# Editing an antibody Fv against a YCII-related domain-containing protein

The target is a YCII-related domain-containing protein from Gammaproteobacteria.

Target sequence: MYAVILLKDPERFARERWEQVPDLVDYEGGSYSLRAGPRQPLPTDREWDPVAVYALDELTEEEFQDLYASHRPHVAELGLKY

Starting heavy and light chains, each numbered sequentially: VH: QVQLVESGGGVVQPGTSLRLSCAASGFTFSDYNMHWVRQAPGKGLEWVAIIWDDGDDKYYADSVKGRFTISRDNSRNTLYLQMNSLRAEDTAVYYCAKDLWGGGSPDPGIMDHWGQGTLVTVSS VL: DIQMTQSPSTLSASVGDRVTITCRASQSIYIQLAWYQQKPGKAPKLLIYKASTLQSGVPLRFSGSGSGTEFTLTISSLQPDDFATYYCQQYQEIPTFGQGTKVEIK

All structures and binding outcomes here are computed predictions, not laboratory measurements.

## CDR-L2, CDR-H3 and CDR-L3

Q: Light K50, in CDR-L2, lies against target R35 and hydrogen-bonds to its backbone. Could K50Y boost binding?

A: No, it is predicted to reduce binding, so the starting design stays. The variant cannot be placed reliably on the target, leaving its contacts unknown. A rigid, neutral ring may be a poor substitute for lysine's flexible reach and positive charge.

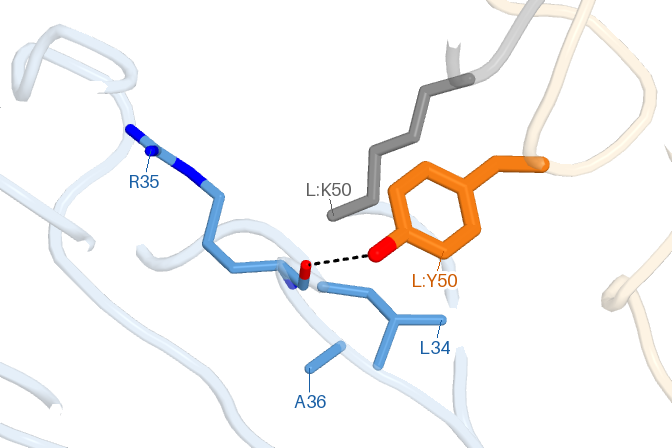
Light K50Y near target L34, R35 and A36, with the old side chain gray, the new one orange and target residues blue. Each close-up shows one of several predicted models, with close polar atoms joined by dashes; the text counts only contacts that most of the models share.

Q: Heavy W101, in CDR-H3, rests on F64 and Q65 of a target helix. Is binding impaired by W101F?

A: Not at all; predicted binding is greatly enhanced, and this becomes the best design so far. F101 keeps the contact with target Q65 but leaves F64. Light K50 now meets target E61, and light S67 hydrogen-bonds to target D23. Heavy D57 stops pressing against target K81, and heavy S105 loses its backbone hydrogen bond to target Y68. The smaller ring may let the light chain settle more comfortably.

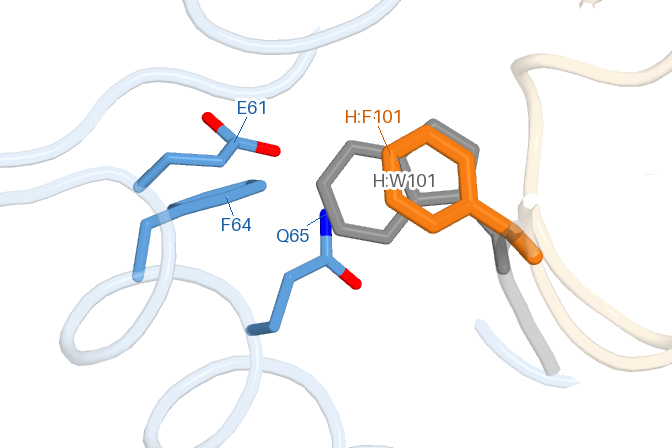
Heavy W101F beside target E61, F64 and Q65.

Q: Light Q92, in CDR-L3, hydrogen-bonds to the backbone of target P38, while its own backbone bonds to target R39. Hypothetically, would Q92F make binding worse or better?

A: Far worse, in the prediction, and the edit is dropped. No dependable bound arrangement emerges, so contacts cannot explain the result. One possibility is that the broad, stiff ring does not fit beside this target loop.

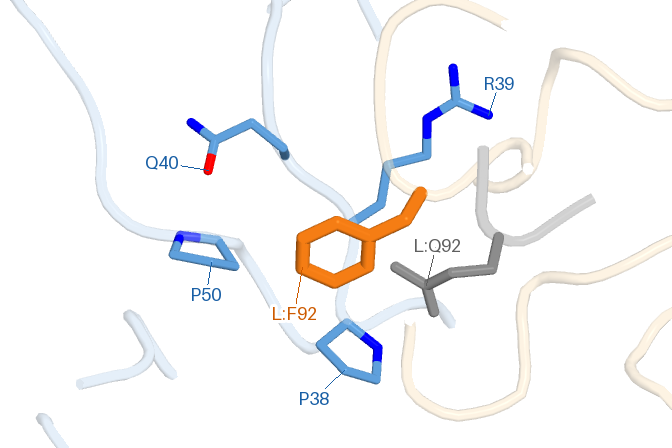
Light Q92F with target P38, R39, Q40 and P50.

Q: Heavy S105, in CDR-H3, only grazes target Y68 and Y82, and light Y49, in the framework, leans on target E61. Assuming a variant with heavy S105D and light Y49K were built, would it beat the best design so far?

A: Probably not; it is expected to fall far short, and neither edit is kept. Its position on the target is uncertain. Burying a new charge or losing the tyrosine ring could be costly, but the effects of the two edits cannot be separated.

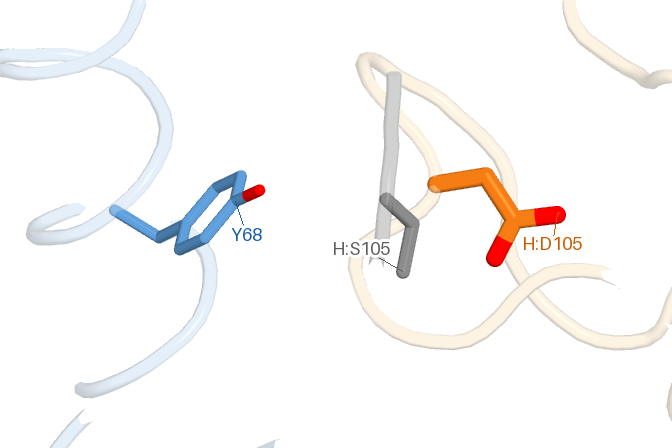
Heavy S105D next to target Y68.

## CDR-L1 and the polar contacts across the site

Q: Light Y30, in CDR-L1, hydrogen-bonds to target Y2 and sits against target V21 and P38. Does the Y30S variant outperform the best design so far?

A: No, it is predicted to underperform badly and is set aside. Serine trades those contacts for a hydrogen bond to the backbone of target G37. Heavy P106 gains a backbone bond to target R39, but heavy D107 lets go of target A36 and G37, and light I31 leaves target L34. Serine is probably too small and polar to cover the hydrophobic patch beneath the ring.

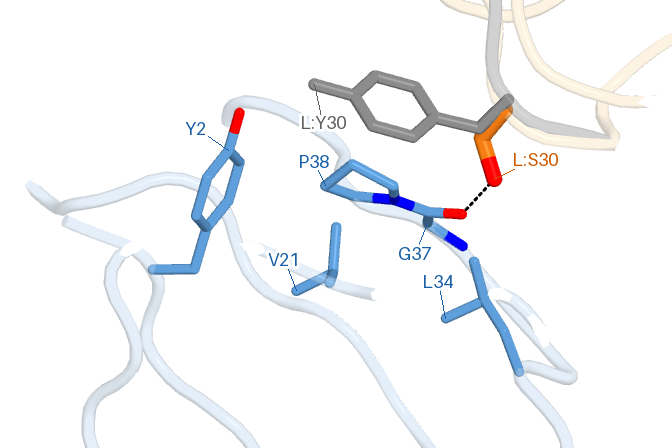
Light Y30S among target Y2, V21, L34, G37 and P38.

Q: Light T53, in CDR-L2, touches target E61. Does T53Y weaken the interaction?

A: Yes, the modelled interaction weakens sharply, so threonine stays. Tyrosine still touches target E61 and adds a hydrogen bond to target R35, but light I31 and K50 no longer nestle against target L34 and E61, respectively. The large ring may disturb its neighbours more than the new bond is worth.

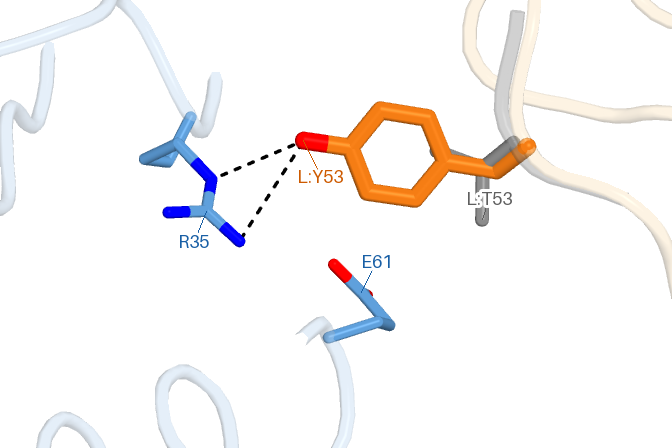
Light T53Y with target R35 and E61.

Q: Heavy D107, in CDR-H3, contacts target A36 and hydrogen-bonds to the backbone of target G37. Could D107R boost binding?

A: No, a large drop in binding is predicted, and D107 is retained. There is no trustworthy model of the new contacts. Aspartate is short and accepts hydrogen bonds, whereas arginine is long, donates them and has the opposite charge, so it probably cannot engage this backbone in the same way.

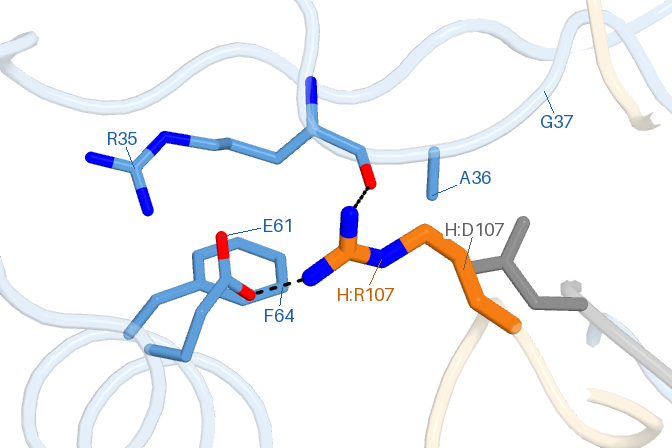
Heavy D107R near target R35, A36, G37, E61 and F64.

Q: Heavy D57, in CDR-H2, touches target L42 and forms a salt bridge with target K81. Is binding impaired by D57I?

A: Yes, computed binding is impaired, and the edit is discarded. Isoleucine still reaches target L42 but cannot pair with the charge of K81. The salt bridge appears more valuable here than a greasier partner for the leucine.

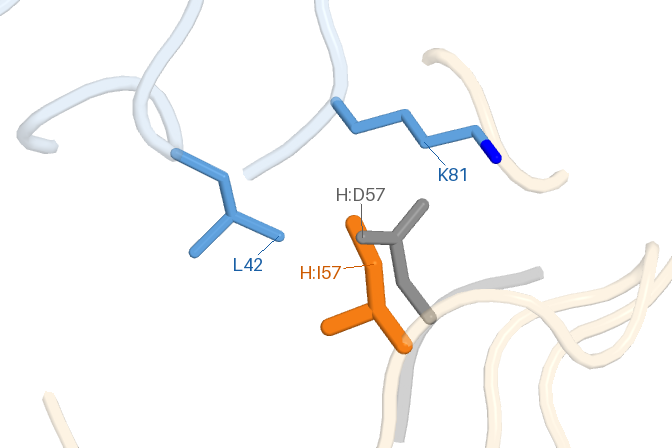
Heavy D57I beside target L42 and K81.

## The contacts around target G37, P38 and R39

Q: Light Y30 lays its ring on target V21 and P38 and hydrogen-bonds to target Y2. Would Y30F, which removes only the hydroxyl, make binding worse or better?

A: Better, according to the prediction, and this becomes the best design so far. Phenylalanine stays on target V21 and P38 and now packs against Y2 instead of bonding to it. Taken with the serine trial, this suggests that the ring does the useful work and the patch prefers a nonpolar partner.

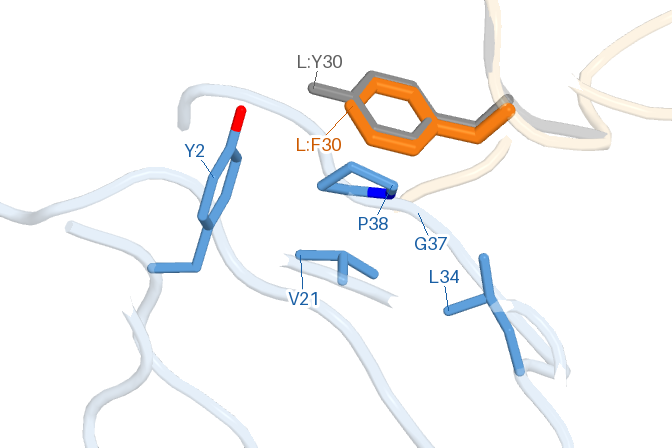
Light Y30F among target Y2, V21, L34, G37 and P38.

Q: Light Y91, in CDR-L3, hydrogen-bonds to target R39 through its backbone. If the Y91F variant were built, would it beat the best design so far?

A: Probably not; they are predicted to be about even, so tyrosine stays. The backbone bond survives, and the hydroxyl seems dispensable. Elsewhere, heavy F101 reaches target E61, and a backbone bond to target R72 passes from heavy G103 to G104. Light K50 and T53 lose their packing against target R35 and E61, respectively.

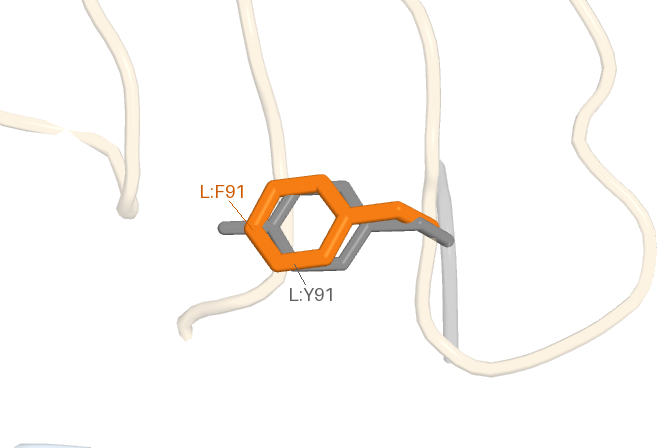
Light Y91F, with no target residue near enough to be drawn.

Q: Light Q32, in CDR-L1, lies against target G37 and hydrogen-bonds to the backbone of target G37 and P38. Does the Q32H variant outperform the best design so far?

A: No, its predicted binding is far poorer, and glutamine remains. Histidine holds on to target G37 but misses P38. Heavy G104 switches its backbone bond from target Y68 to R72, replacing heavy G103 there. Heavy P106 gains a backbone bond to target R39, and light I31 leaves target L34. Glutamine's flexible amide probably matches the loop's backbone in a way the ring cannot.

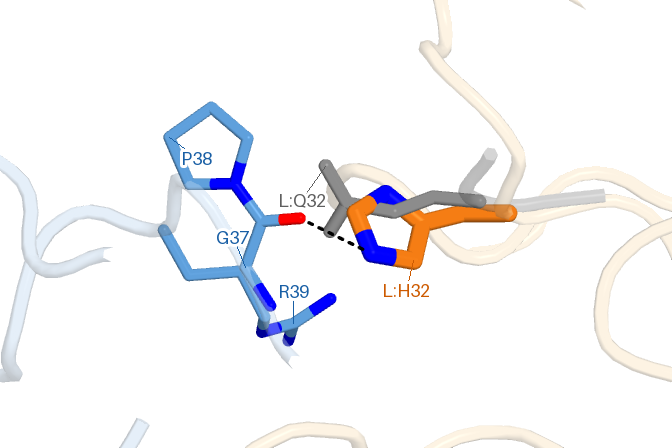
Light Q32H along target G37, P38 and R39.

## CDR-H3 and the light chain alongside it

Q: In CDR-H3, heavy G103 makes a backbone hydrogen bond to target R72, and heavy P106 nestles against target A36, Y68 and Y82. Do G103F and P106R together weaken the interaction?

A: Yes, the predicted interaction is much weaker, and both are dropped. F103 keeps the backbone bond. R106 forms a salt bridge with target E61, bonds to the backbone of target R35 and lies on target F64 and Y68. However, the binder shifts: heavy W52 and D57 leave target L42, and heavy F101 leaves target Q65. That displacement may outweigh the new contacts, though neither edit can be singled out.

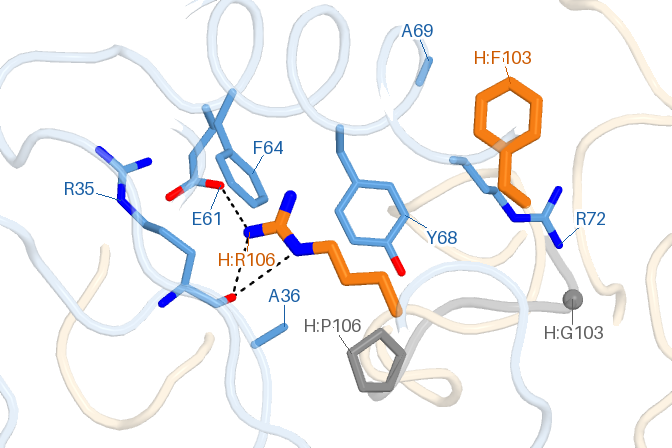
Heavy G103F and P106R with target R35, A36, E61, F64, Y68, A69 and R72.

Q: Light Y91 reaches target R39 through a backbone hydrogen bond. Could the smaller, polar side chain of Y91N boost binding?

A: No, binding is expected to fall, and the edit is not kept. The bond to target R39 persists, and light I31 gains contact with target R35. But light Q32 loses its packing against target G37 and its bond to P38, and heavy G103 loses its bond to target R72. Since phenylalanine is tolerated, an aromatic ring here probably supports neighbouring binder residues.

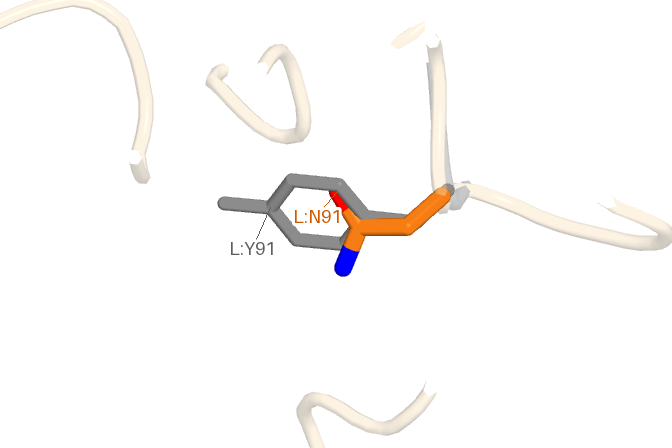
Light Y91N, with no target residue within drawing range.

Q: Light Q92 bonds to the backbone of target P38 and, through its own backbone, to target R39. Is binding impaired by Q92M?

A: No, predicted binding is essentially preserved, and the best design so far is unchanged. Methionine keeps the bond to target R39 and gives up the one to P38, while light Q32 loses its bond to target G37. The poor showing of Q92F therefore probably reflects the ring's shape more than a missing hydrogen bond.

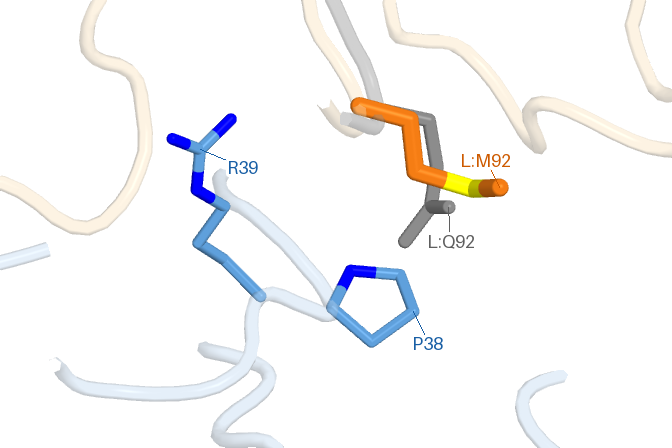
Light Q92M beside target P38 and R39.

Q: Heavy G104, in CDR-H3, makes a backbone hydrogen bond to target Y68, and light T53 touches target E61. Would heavy G104R together with light T53I make binding worse or better?

A: Better, as modelled, and both edits enter the best design so far. R104 gives up the bond to target Y68 and stretches along target G79, L80 and K81, despite the like charge of K81. I53 still touches target E61. Heavy G103 loses its bond to target R72, and heavy P106 leaves target A36. Arginine's added packing may help, and isoleucine, branched like threonine, may fit where tyrosine is too bulky, but neither can be credited alone.

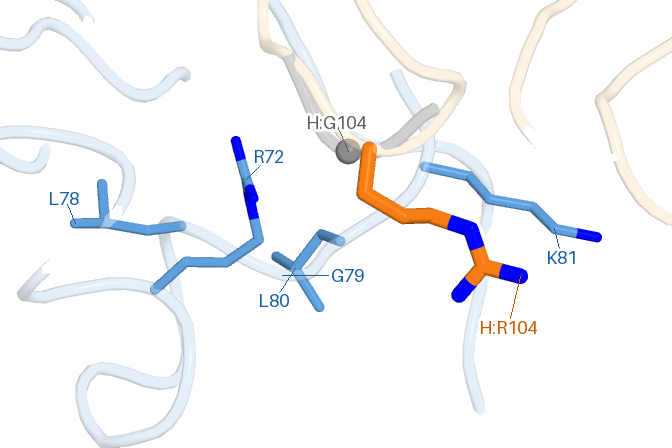
Heavy G104R near target R72, L78, G79, L80 and K81.

Q: Heavy P108, in CDR-H3, rests against target R39 and Y82. Assuming the P108V variant were built, would it beat the best design so far?

A: Probably not; their computed binding is about level, so proline stays. Valine touches the same target residues, suggesting that a compact nonpolar side chain is enough here.

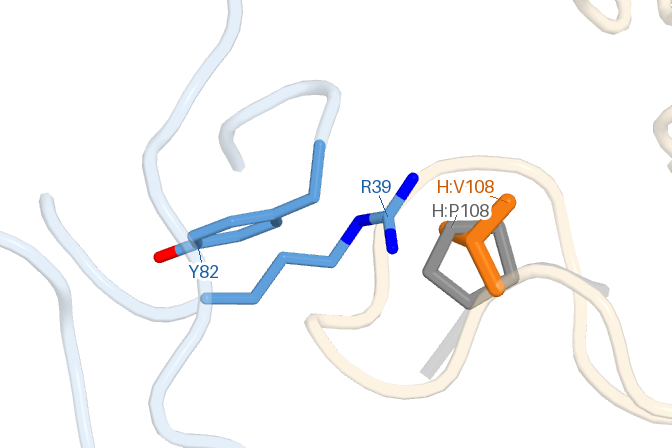
Heavy P108V beside target R39 and Y82.

## The interface as a whole

The best design overall carries heavy W101F and G104R with light Y30F and T53I, and is predicted to bind far better than the starting design.

Final sequences: VH: QVQLVESGGGVVQPGTSLRLSCAASGFTFSDYNMHWVRQAPGKGLEWVAIIWDDGDDKYYADSVKGRFTISRDNSRNTLYLQMNSLRAEDTAVYYCAKDLFGGRSPDPGIMDHWGQGTLVTVSS VL: DIQMTQSPSTLSASVGDRVTITCRASQSIFIQLAWYQQKPGKAPKLLIYKASILQSGVPLRFSGSGSGTEFTLTISSLQPDDFATYYCQQYQEIPTFGQGTKVEIK

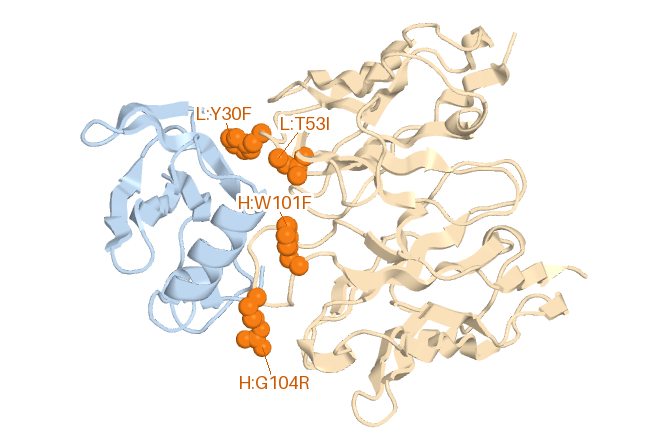
The whole final complex, with the target pale blue, the binder pale orange and the side chains that differ from the start as orange spheres.

On the light chain, the predictions favor a nonpolar ring at position 30 against target Y2, V21 and P38, glutamine at 32 for the backbone of target G37 and P38, and lysine at 50 for target R35 and E61. Light 91 and 92 hold target R39 through their backbones, yet their side chains matter: 91 does best with an aromatic ring, and 92 with flexible glutamine or methionine.

On the heavy chain, they favor phenylalanine over tryptophan at 101, aspartate at 107 for the backbone of target G37, and aspartate at 57 for target K81. Proline or valine serves at 108. Heavy W52, D54 and Y59 also meet the target's L42, K81 and Y82 patch, though no trial tests them. Heavy R104 and light I53 are favored as a pair.

The predictions argue against bulky rings at light 50, 53 and 92, histidine at light 32, small polar residues at light 30 and 91, and removing or reversing the negative charges at heavy 57 and 107. Heavy S105D with light Y49K, and heavy G103F with P106R, are disfavored as pairs. Across these models, a new hydrogen bond or salt bridge often fails to repay the packing lost around it.